Designing a nanobody against flagellin N-methylase

The target, flagellin N-methylase from Bacteria candidate phyla: MKKVKRRKFNKNFKCKACGKCCKVEGYIHVSNTDIKNISRHLKMTEKQFRDKYVRWVHNIGRVLPSGVNSSCIFLKNGKCGIYQARPVQCSSFPYWDMITGDNDEWEYAKSYCKGCREMGEIIIS

The starting nanobody: EVQLLESGGGLVQAGDSLRLSCAASGRISSTYRIGWFRQAPGKEREFVAAIEWDGDDTYYADSVKGRFTISRDNAKNTVYLQMNSLKPEDTAIYYCAAVNPFFFAGVDNRNSYRYWGQGTQVTVSS

In silico complex, binder last:
């Protein structure tokens, strides 16, 4: 396990709405609160949303399904079609401890996310 | 950043029950999994159980299904492990662990968990 390093950023993250994080391989996890917020945004019941969009993956949990080319099913016209109601996973990006506390993960995030590249960083410990 | 503190371990006899508590401090995101692993002397740390912090699902290792129950109290930032019908092979140090699952390989994979408590000893005598 790599040593965790702390980072200080010159600017707060500002999403450029480019949709590239919607194409990164991996699961988009949804909590009960996420399901409530997204279903309300889409004007459907939680049951309708669960039935249509929530998938159970053994040993992983509840996730959104993949669309074409392993992109998130809600990627539409190059951007997130549910941006205002994004799951916490997406709305909290890049402030995940596993990303900001790991040099390799941070470099990978910068490789696809312009917003991350613009934050400016200094490693402080 | 999440800090975890286990309690409730002790010495009991086979067949007894014991309840472990894991008190979390700091902010717990709605997507977190919080769970228990255990390590017997000379063995690898193994998965016991996990619970979604804001969800309906619980996960159990086959060796404890039907005997152990994981639960949570979000108001107290605490997760519990009720251990019934304890066996000598349940003897181990029990660790509370937490992960935000965004990159994890599975709820039962110890290498996915970022935050760990110091452990609490459970000893089951025959």
């Amino acid at each position: 396990m790599k040593k965790v390093k702390r980072r200080k950023f010159n600017k707060n993250f500002k999403c450029k709405a480019c949709g590239k994080c919607c194409k990164v391989e991996g699961y988009i996890h949804v909590s009960n609160t996420d399901i409530k917020n997204i279903s309300r945004h889409l004007k459907m019941t939680e049951k309708q949303f669960r039935d249509k969009y929530v998938r159970w993956v053994h040993n992983i949990g509840r996730v959104l399904p993949s669309g074409v080319n392993s992109s998130c099913i809600f990627l539409k016209n190059g951007k997130c079609g549910i941006y205002q109601a994004r799951p916490v996973q997406c709305s909290s990006f890049p402030y995940w401890d596993m990303i900001t506390g790991d040099n390799d993960e941070w470099e990978y995030a910068k490789s696809y996310c312009k917003g991350c590249r613009e934050m400016g960083e200094i490693i402080i410990s | 950043e999440v800090q975890l503190l286990e309690s409730g371990g002790g010495l009991v006899q086979a067949g007894d029950s014991l309840r472990l508590s894991c008190a979390a401090s700091g902010r717990i995101s709605s997507t977190y999994r919080i769970g228990w692993f255990r390590q017997a002397p000379g063995k690898e740390r193994e998965f016991v159980a996990a619970i979604e912090w804001d969800g309906d699902d619980t996960y159990y290792a086959d060796s404890v299904k039907g005997r152990f129950t994981i639960s949570r109290d979000n108001a107290k930032n605490t997760v519990y492990l009720q251990m019934n019908s304890l066996k000598p092979e349940d003897t181990a140090i029990y660790y509370c662990a937490a992960v935000n699952p965004f990159f994890f390989a599975g709820v039962d994979n110890r290498n996915s968990y970022r935050y760990w408590g110091q452990g609490t000893q459970v000893t089951v005598s025959s």

The site has two main regions. In one, the binder's CDR2 loop meets the polar target residues Ser31, Asn32, Thr33 and Arg62. In the other, its CDR3 loop spreads over target His29, Trp96 and Met98 and reaches target Asn59 and Ile60. Residues are numbered sequentially along each chain, without an antibody numbering scheme.

All structures and outcomes here are computed by a prediction model, so real binding may differ. Each step mutates the running best, initially the starting nanobody, and is compared with it.

What does F102H in CDR3 do as a first step?

Prediction: It is expected to be very harmful. Binder Phe102 rests against target Gln89 and Trp96, whereas the histidine variant cannot be placed reliably on the target. A smaller, more polar ring may suit that surface poorly. The starting design remains the running best.

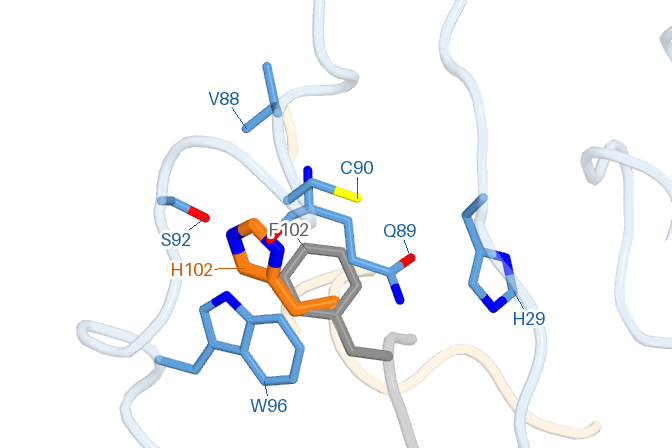
F102H laid onto the earlier pose near target Gln89 and Trp96, with the old side chain gray, the new one orange and target residues blue. Dashes in these pictures mark polar contacts in a single prediction; some don't hold up in repeat predictions, and the text doesn't count them.

What happens with F102N and G106I together in CDR3?

Prediction: Predicted affinity increases, and both mutations enter the running best. Binder Asn102 keeps the contact with target Trp96, trades Gln89 for Met98, and makes a backbone hydrogen bond to target His29. Binder Ile106, like the glycine before it, only grazes target Asn59 and Ile60.

Nearby, binder Phe103 gains contact with target Val24 and Gly26 and pairs its backbone with that of target Tyr27. This rearrangement may outweigh the lost hydrogen bonds from binder Asp56 and Pro101 and the lost salt bridge from binder Glu52 to target Arg62. Neither mutation can be credited alone.

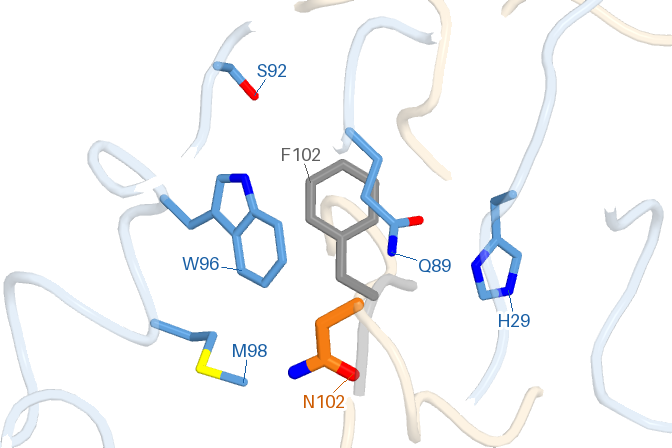
F102N beside target His29, Gln89, Trp96 and Met98.

How does S30R in CDR1 fare?

Prediction: It is predicted to impair binding and is dropped. Binder Ser30 hydrogen-bonds to target Ser31, while the much longer arginine finds no lasting partner. A new hydrogen bond from binder Tyr32 to target Asp97 apparently does not compensate.

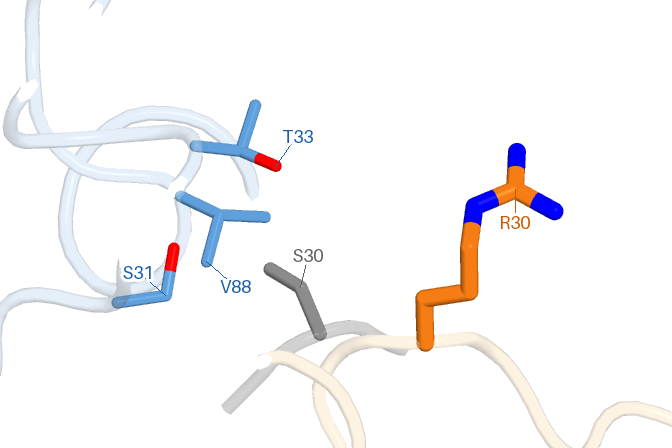
S30R near target Ser31, Thr33 and Val88.

What if Y32G in CDR1 is combined with D54P in CDR2?

Prediction: Predicted affinity decreases sharply, so the running best stands. Binder Tyr32 only brushes target Asp97, but binder Asp54 holds a hydrogen-bond network with target Ser31, Asn32, Thr33 and Arg62. The variant has no dependable binding position. Proline lacks both the carboxylate and the backbone NH, making D54P the likelier cause, although this step does not isolate it.

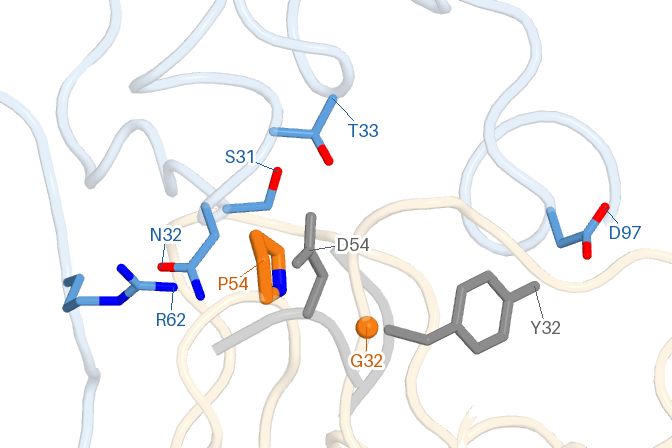
D54P and Y32G laid onto the earlier pose, with target Ser31, Asn32, Thr33, Arg62 and Asp97.

What follows from Y32H and R33T in CDR1 with D56G in CDR2?

Prediction: The combination is predicted to be very harmful and is set aside. In the running best, binder Arg33 hydrogen-bonds to the backbone of target Ile60, while binder Tyr32 and Asp56 lightly touch target Asp97 and Asn32, respectively. Threonine is probably too short to replace the arginine, but the new complex is too uncertain to assign blame.

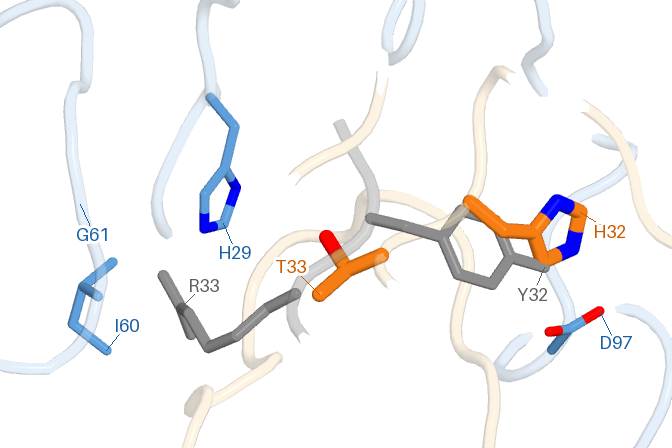
R33T and Y32H with target His29, Ile60, Gly61 and Asp97.

How does the design respond to T31Q in CDR1 and P101A in CDR3?

Prediction: Modelled binding is greatly impaired, and neither mutation is kept. Binder Thr31 skims target Ser31, Asp34 and Val88, and binder Pro101 lies against target His29. With both replaced, the model finds no convincing arrangement. Alanine may loosen a loop that proline stiffens, or glutamine may crowd the interface edge.

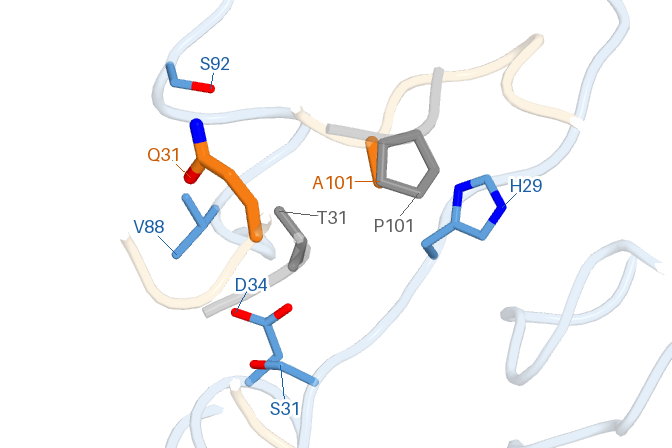
T31Q and P101A near target His29, Ser31, Asp34 and Val88.

What about P101R, N102F and D108N, all in CDR3?

Prediction: Computed affinity decreases steeply, leaving the running best unchanged. Beforehand, binder Pro101 and Asn102 engage target His29, Asn102 also touches target Trp96 and Met98, and binder Asp108 hydrogen-bonds to target Asn59. No contacts can be trusted afterward. Added bulk, a less constrained backbone and the lost negative charge could each contribute.

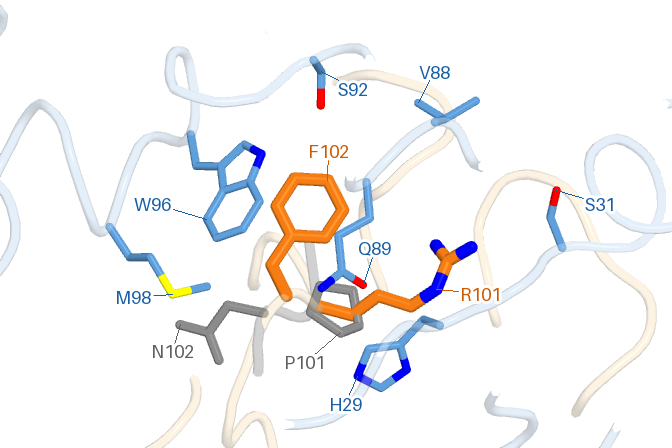
N102F and P101R among target His29, Val88, Gln89, Trp96 and Met98.

What is the effect of R27H in CDR1?

Prediction: It is predicted to be harmless but brings no clear gain, so it is not adopted. Neither arginine nor histidine at binder position 27 touches the target consistently, which probably explains the indifference.

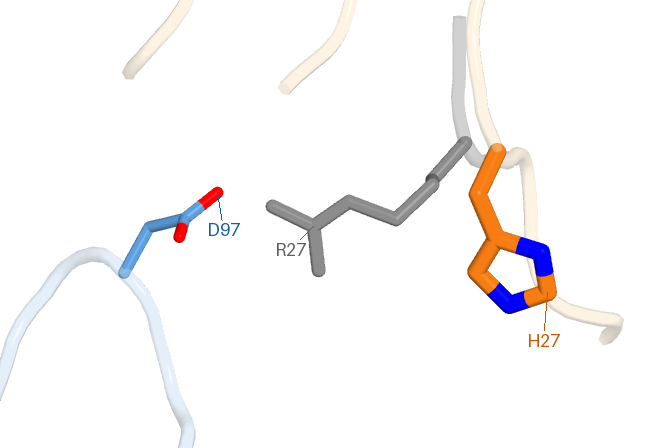
R27H shown with target Asp97.

Where do R27N and T31I in CDR1, with F103Y in CDR3, lead?

Prediction: They are predicted to improve binding, and all three join the running best. Binder Tyr103 preserves the phenylalanine's contacts with target Val24, Gly26, Tyr27, Ile28 and Trp96, and adds a hydrogen bond to the backbone of target Cys21. Binder position 27 stays out of contact, and Ile31 gives up the threonine's faint contacts.

Elsewhere, binder Tyr32 settles against target His29, binder Pro101 moves from target His29 to Gln89, and binder Glu52 regains its salt bridge. Binder Ser30 loses its bond to target Ser31, so that bond seems dispensable. The tyrosine hydroxyl is a plausible source of the gain, but the CDR1 mutations may share in it.

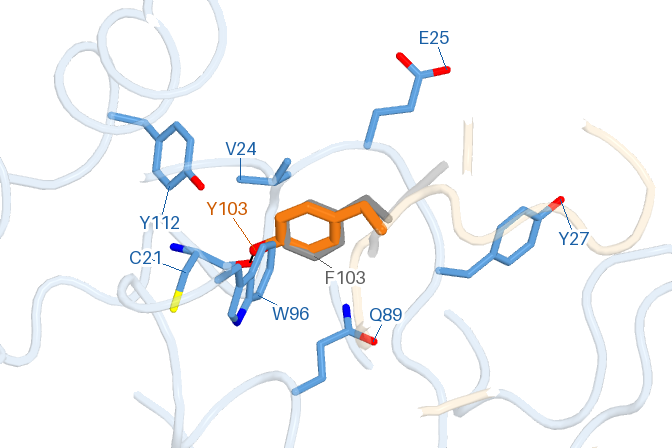
F103Y with target Cys21, Val24, Tyr27 and Trp96.

What does P101R in CDR3 do on its own?

Prediction: Predicted affinity decreases greatly, and proline stays. Binder Pro101 contacts target Gln89, while arginine leans on target Val88 instead. Its neighbors suffer too: binder Asn102 loses target His29 and Trp96, and binder Tyr103 loses its backbone pairing with target Tyr27. This suggests that proline holds the following residues in position.

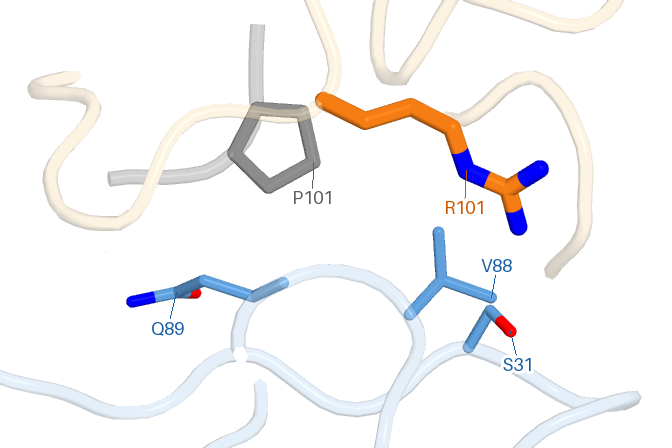
P101R beside target Ser31, Val88 and Gln89.

What comes of D54Y in CDR2 with P101N and D108K in CDR3?

Prediction: This step is expected to be very harmful and is discarded. It alters the binder's partners for the target Ser31 to Thr33 stretch, Gln89 and Asn59 at once, and no reliable complex emerges. Tyrosine may be too bulky for the aspartate's polar niche, though the lost proline or the reversed charge could matter as much.

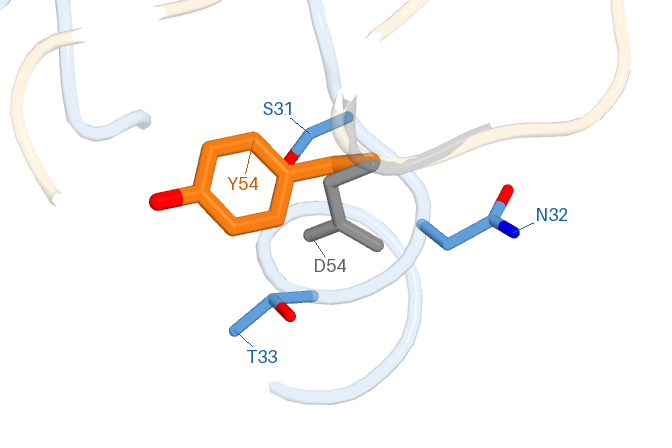
D54Y laid onto the earlier pose beside target Ser31, Asn32 and Thr33.

How does Y59L in CDR2 turn out?

Prediction: It is predicted to impair binding severely, so tyrosine is retained. Binder Tyr59 lies against target Trp56, whereas the leucine variant's placement is uncertain. Leucine is hydrophobic but branched, and the tryptophan may need a broad, flat ring as its partner.

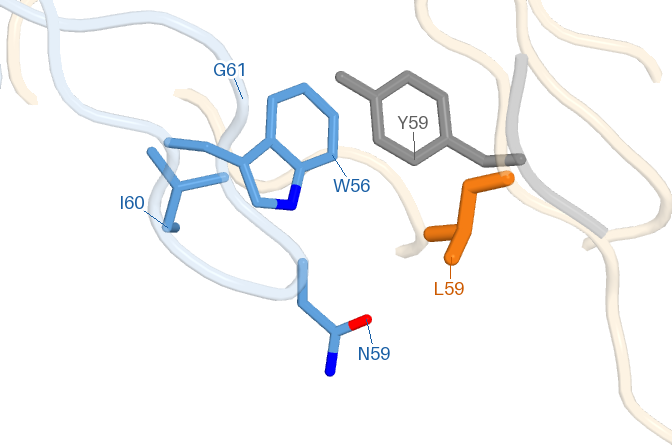
Y59L near target Trp56, Asn59 and Ile60.

What changes with D56T in CDR2?

Prediction: Modelled affinity decreases, and the mutation is left behind. Binder Thr56 forms a hydrogen bond to target Asn32, which the aspartate hardly reaches. However, binder Asp54 loses its hold on target Ser31, and the salt bridge from binder Glu52 to target Arg62 disappears. The new bond seems to come at its neighbors' expense.

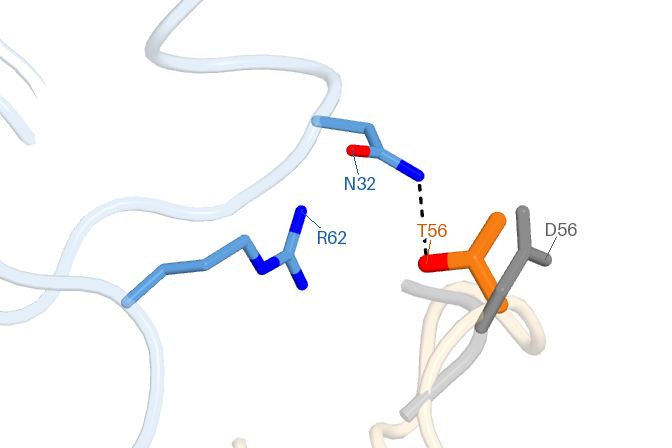
D56T with target Asn32 and Arg62.

What does Y103R in CDR3 bring?

Prediction: It is predicted to be helpful and becomes part of the running best. Binder Arg103 gives up target Cys21 and Ile28 but hydrogen-bonds to target Tyr112. It still lies along target Val24, Gly26 and Trp96 and keeps the backbone pairing with target Tyr27. Arginine's long chain plausibly stands in for the ring while its polar tip reaches a new partner.

Meanwhile, binder Pro101 shifts from target Gln89 to Trp96, which binder Asn102 leaves. The salt bridge from binder Glu52 is lost, suggesting that it is not essential.

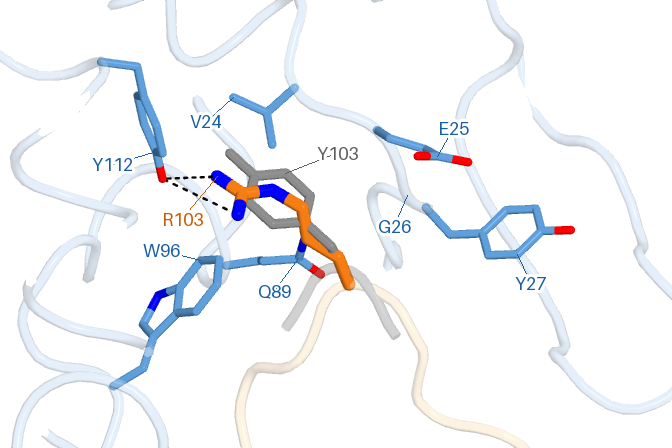
Y103R among target Val24, Gly26, Tyr27, Trp96 and Tyr112.

What happens when CDR3 takes F104Y, V107S and D108Y?

Prediction: Expected affinity decreases sharply, and none is carried forward. Binder Phe104 covers target Glu25 and Gly26, binder Val107 sits against target Asn59 and Ile60, and both Val107 and Asp108 hydrogen-bond to target Asn59. The variant does not dock convincingly. Serine offers less nonpolar surface and the tyrosines add bulk, but these effects cannot be separated.

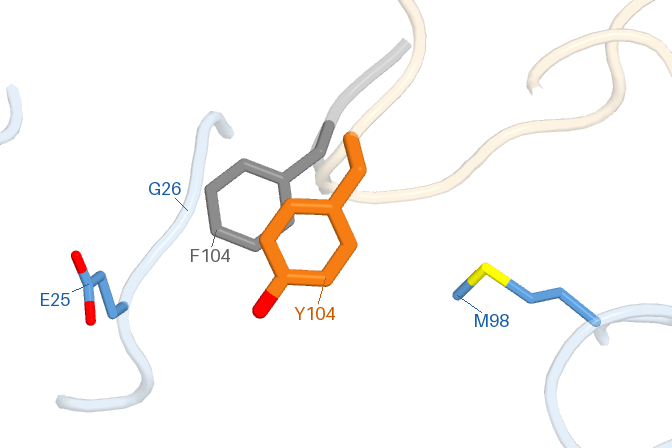
F104Y beside target Glu25, Gly26 and Met98.

How does D56G in CDR2 behave alone?

Prediction: It is predicted to be very harmful, and aspartate stays. Binder Asp56 only grazes target Asn32, and glycine makes no stable contact. Binder Asp54 also loses its backbone bond to target Asn32. These small changes hardly explain so large an effect, but since threonine also disturbs binder Asp54, Asp56 may help shape the loop.

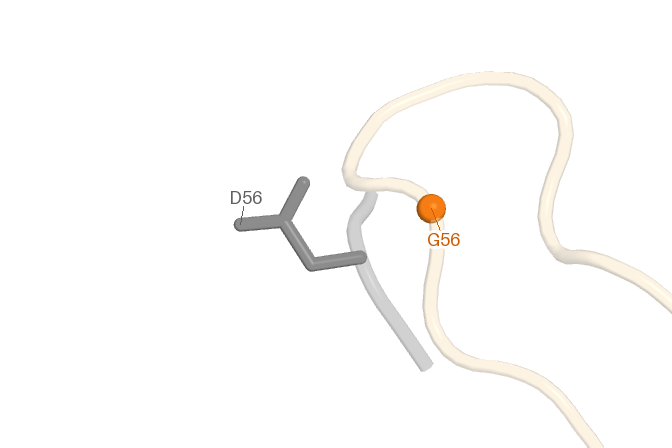
D56G, with no target residue close enough to be drawn.

The best design overall comes from the Y103R step and differs from the start by R27N, T31I, F102N, F103R and G106I. Its predicted binding is much improved, and the modelled interface is moderately confident.

Its sequence: EVQLLESGGGLVQAGDSLRLSCAASGNISSIYRIGWFRQAPGKEREFVAAIEWDGDDTYYADSVKGRFTISRDNAKNTVYLQMNSLKPEDTAIYYCAAVNPNRFAIVDNRNSYRYWGQGTQVTVSS

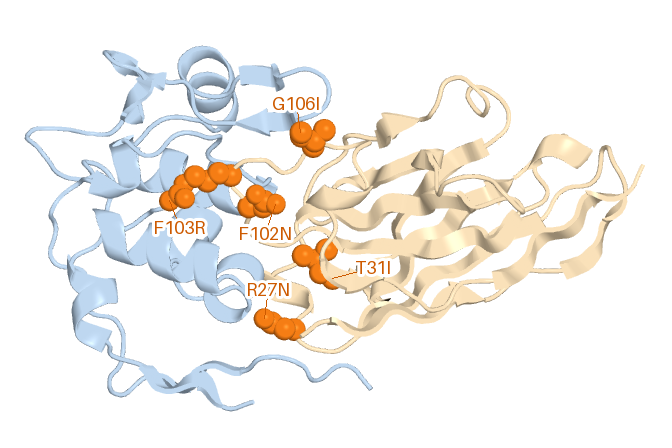
The whole final complex, with the target pale blue, the binder pale orange and side chains that differ from the start as orange spheres.

For this target, the predictions favor a CDR2 with Asp54 bonding to the target's Ser31 to Thr33 stretch, Asp56 apparently supporting it, and aromatic Tyr59 against target Trp56. In CDR3, they favor Pro101, Asn102 (tested alongside Ile106), and a large side chain with a polar tip at position 103, best of all arginine, lying along target Trp96 and reaching target Tyr112.

Binder Phe104 covers target Glu25 and Gly26, while binder Arg33, Val107 and Asp108 hold the target's Asn59 and Ile60 segment, and binder Tyr32 meets target His29 and Gln89. These are changed only in combinations, so their individual value is less certain. Binder Asp57 at target Arg62, and binder Arg114 and Tyr115 at target Asp97, remain untested.

On the binder, the predictions argue against arginine at 30 or 101, histidine at 102, leucine at 59, and threonine or glycine at 56. More broadly, they favor mutations that preserve the backbone hydrogen bonds to target Tyr27, His29 and Asn32.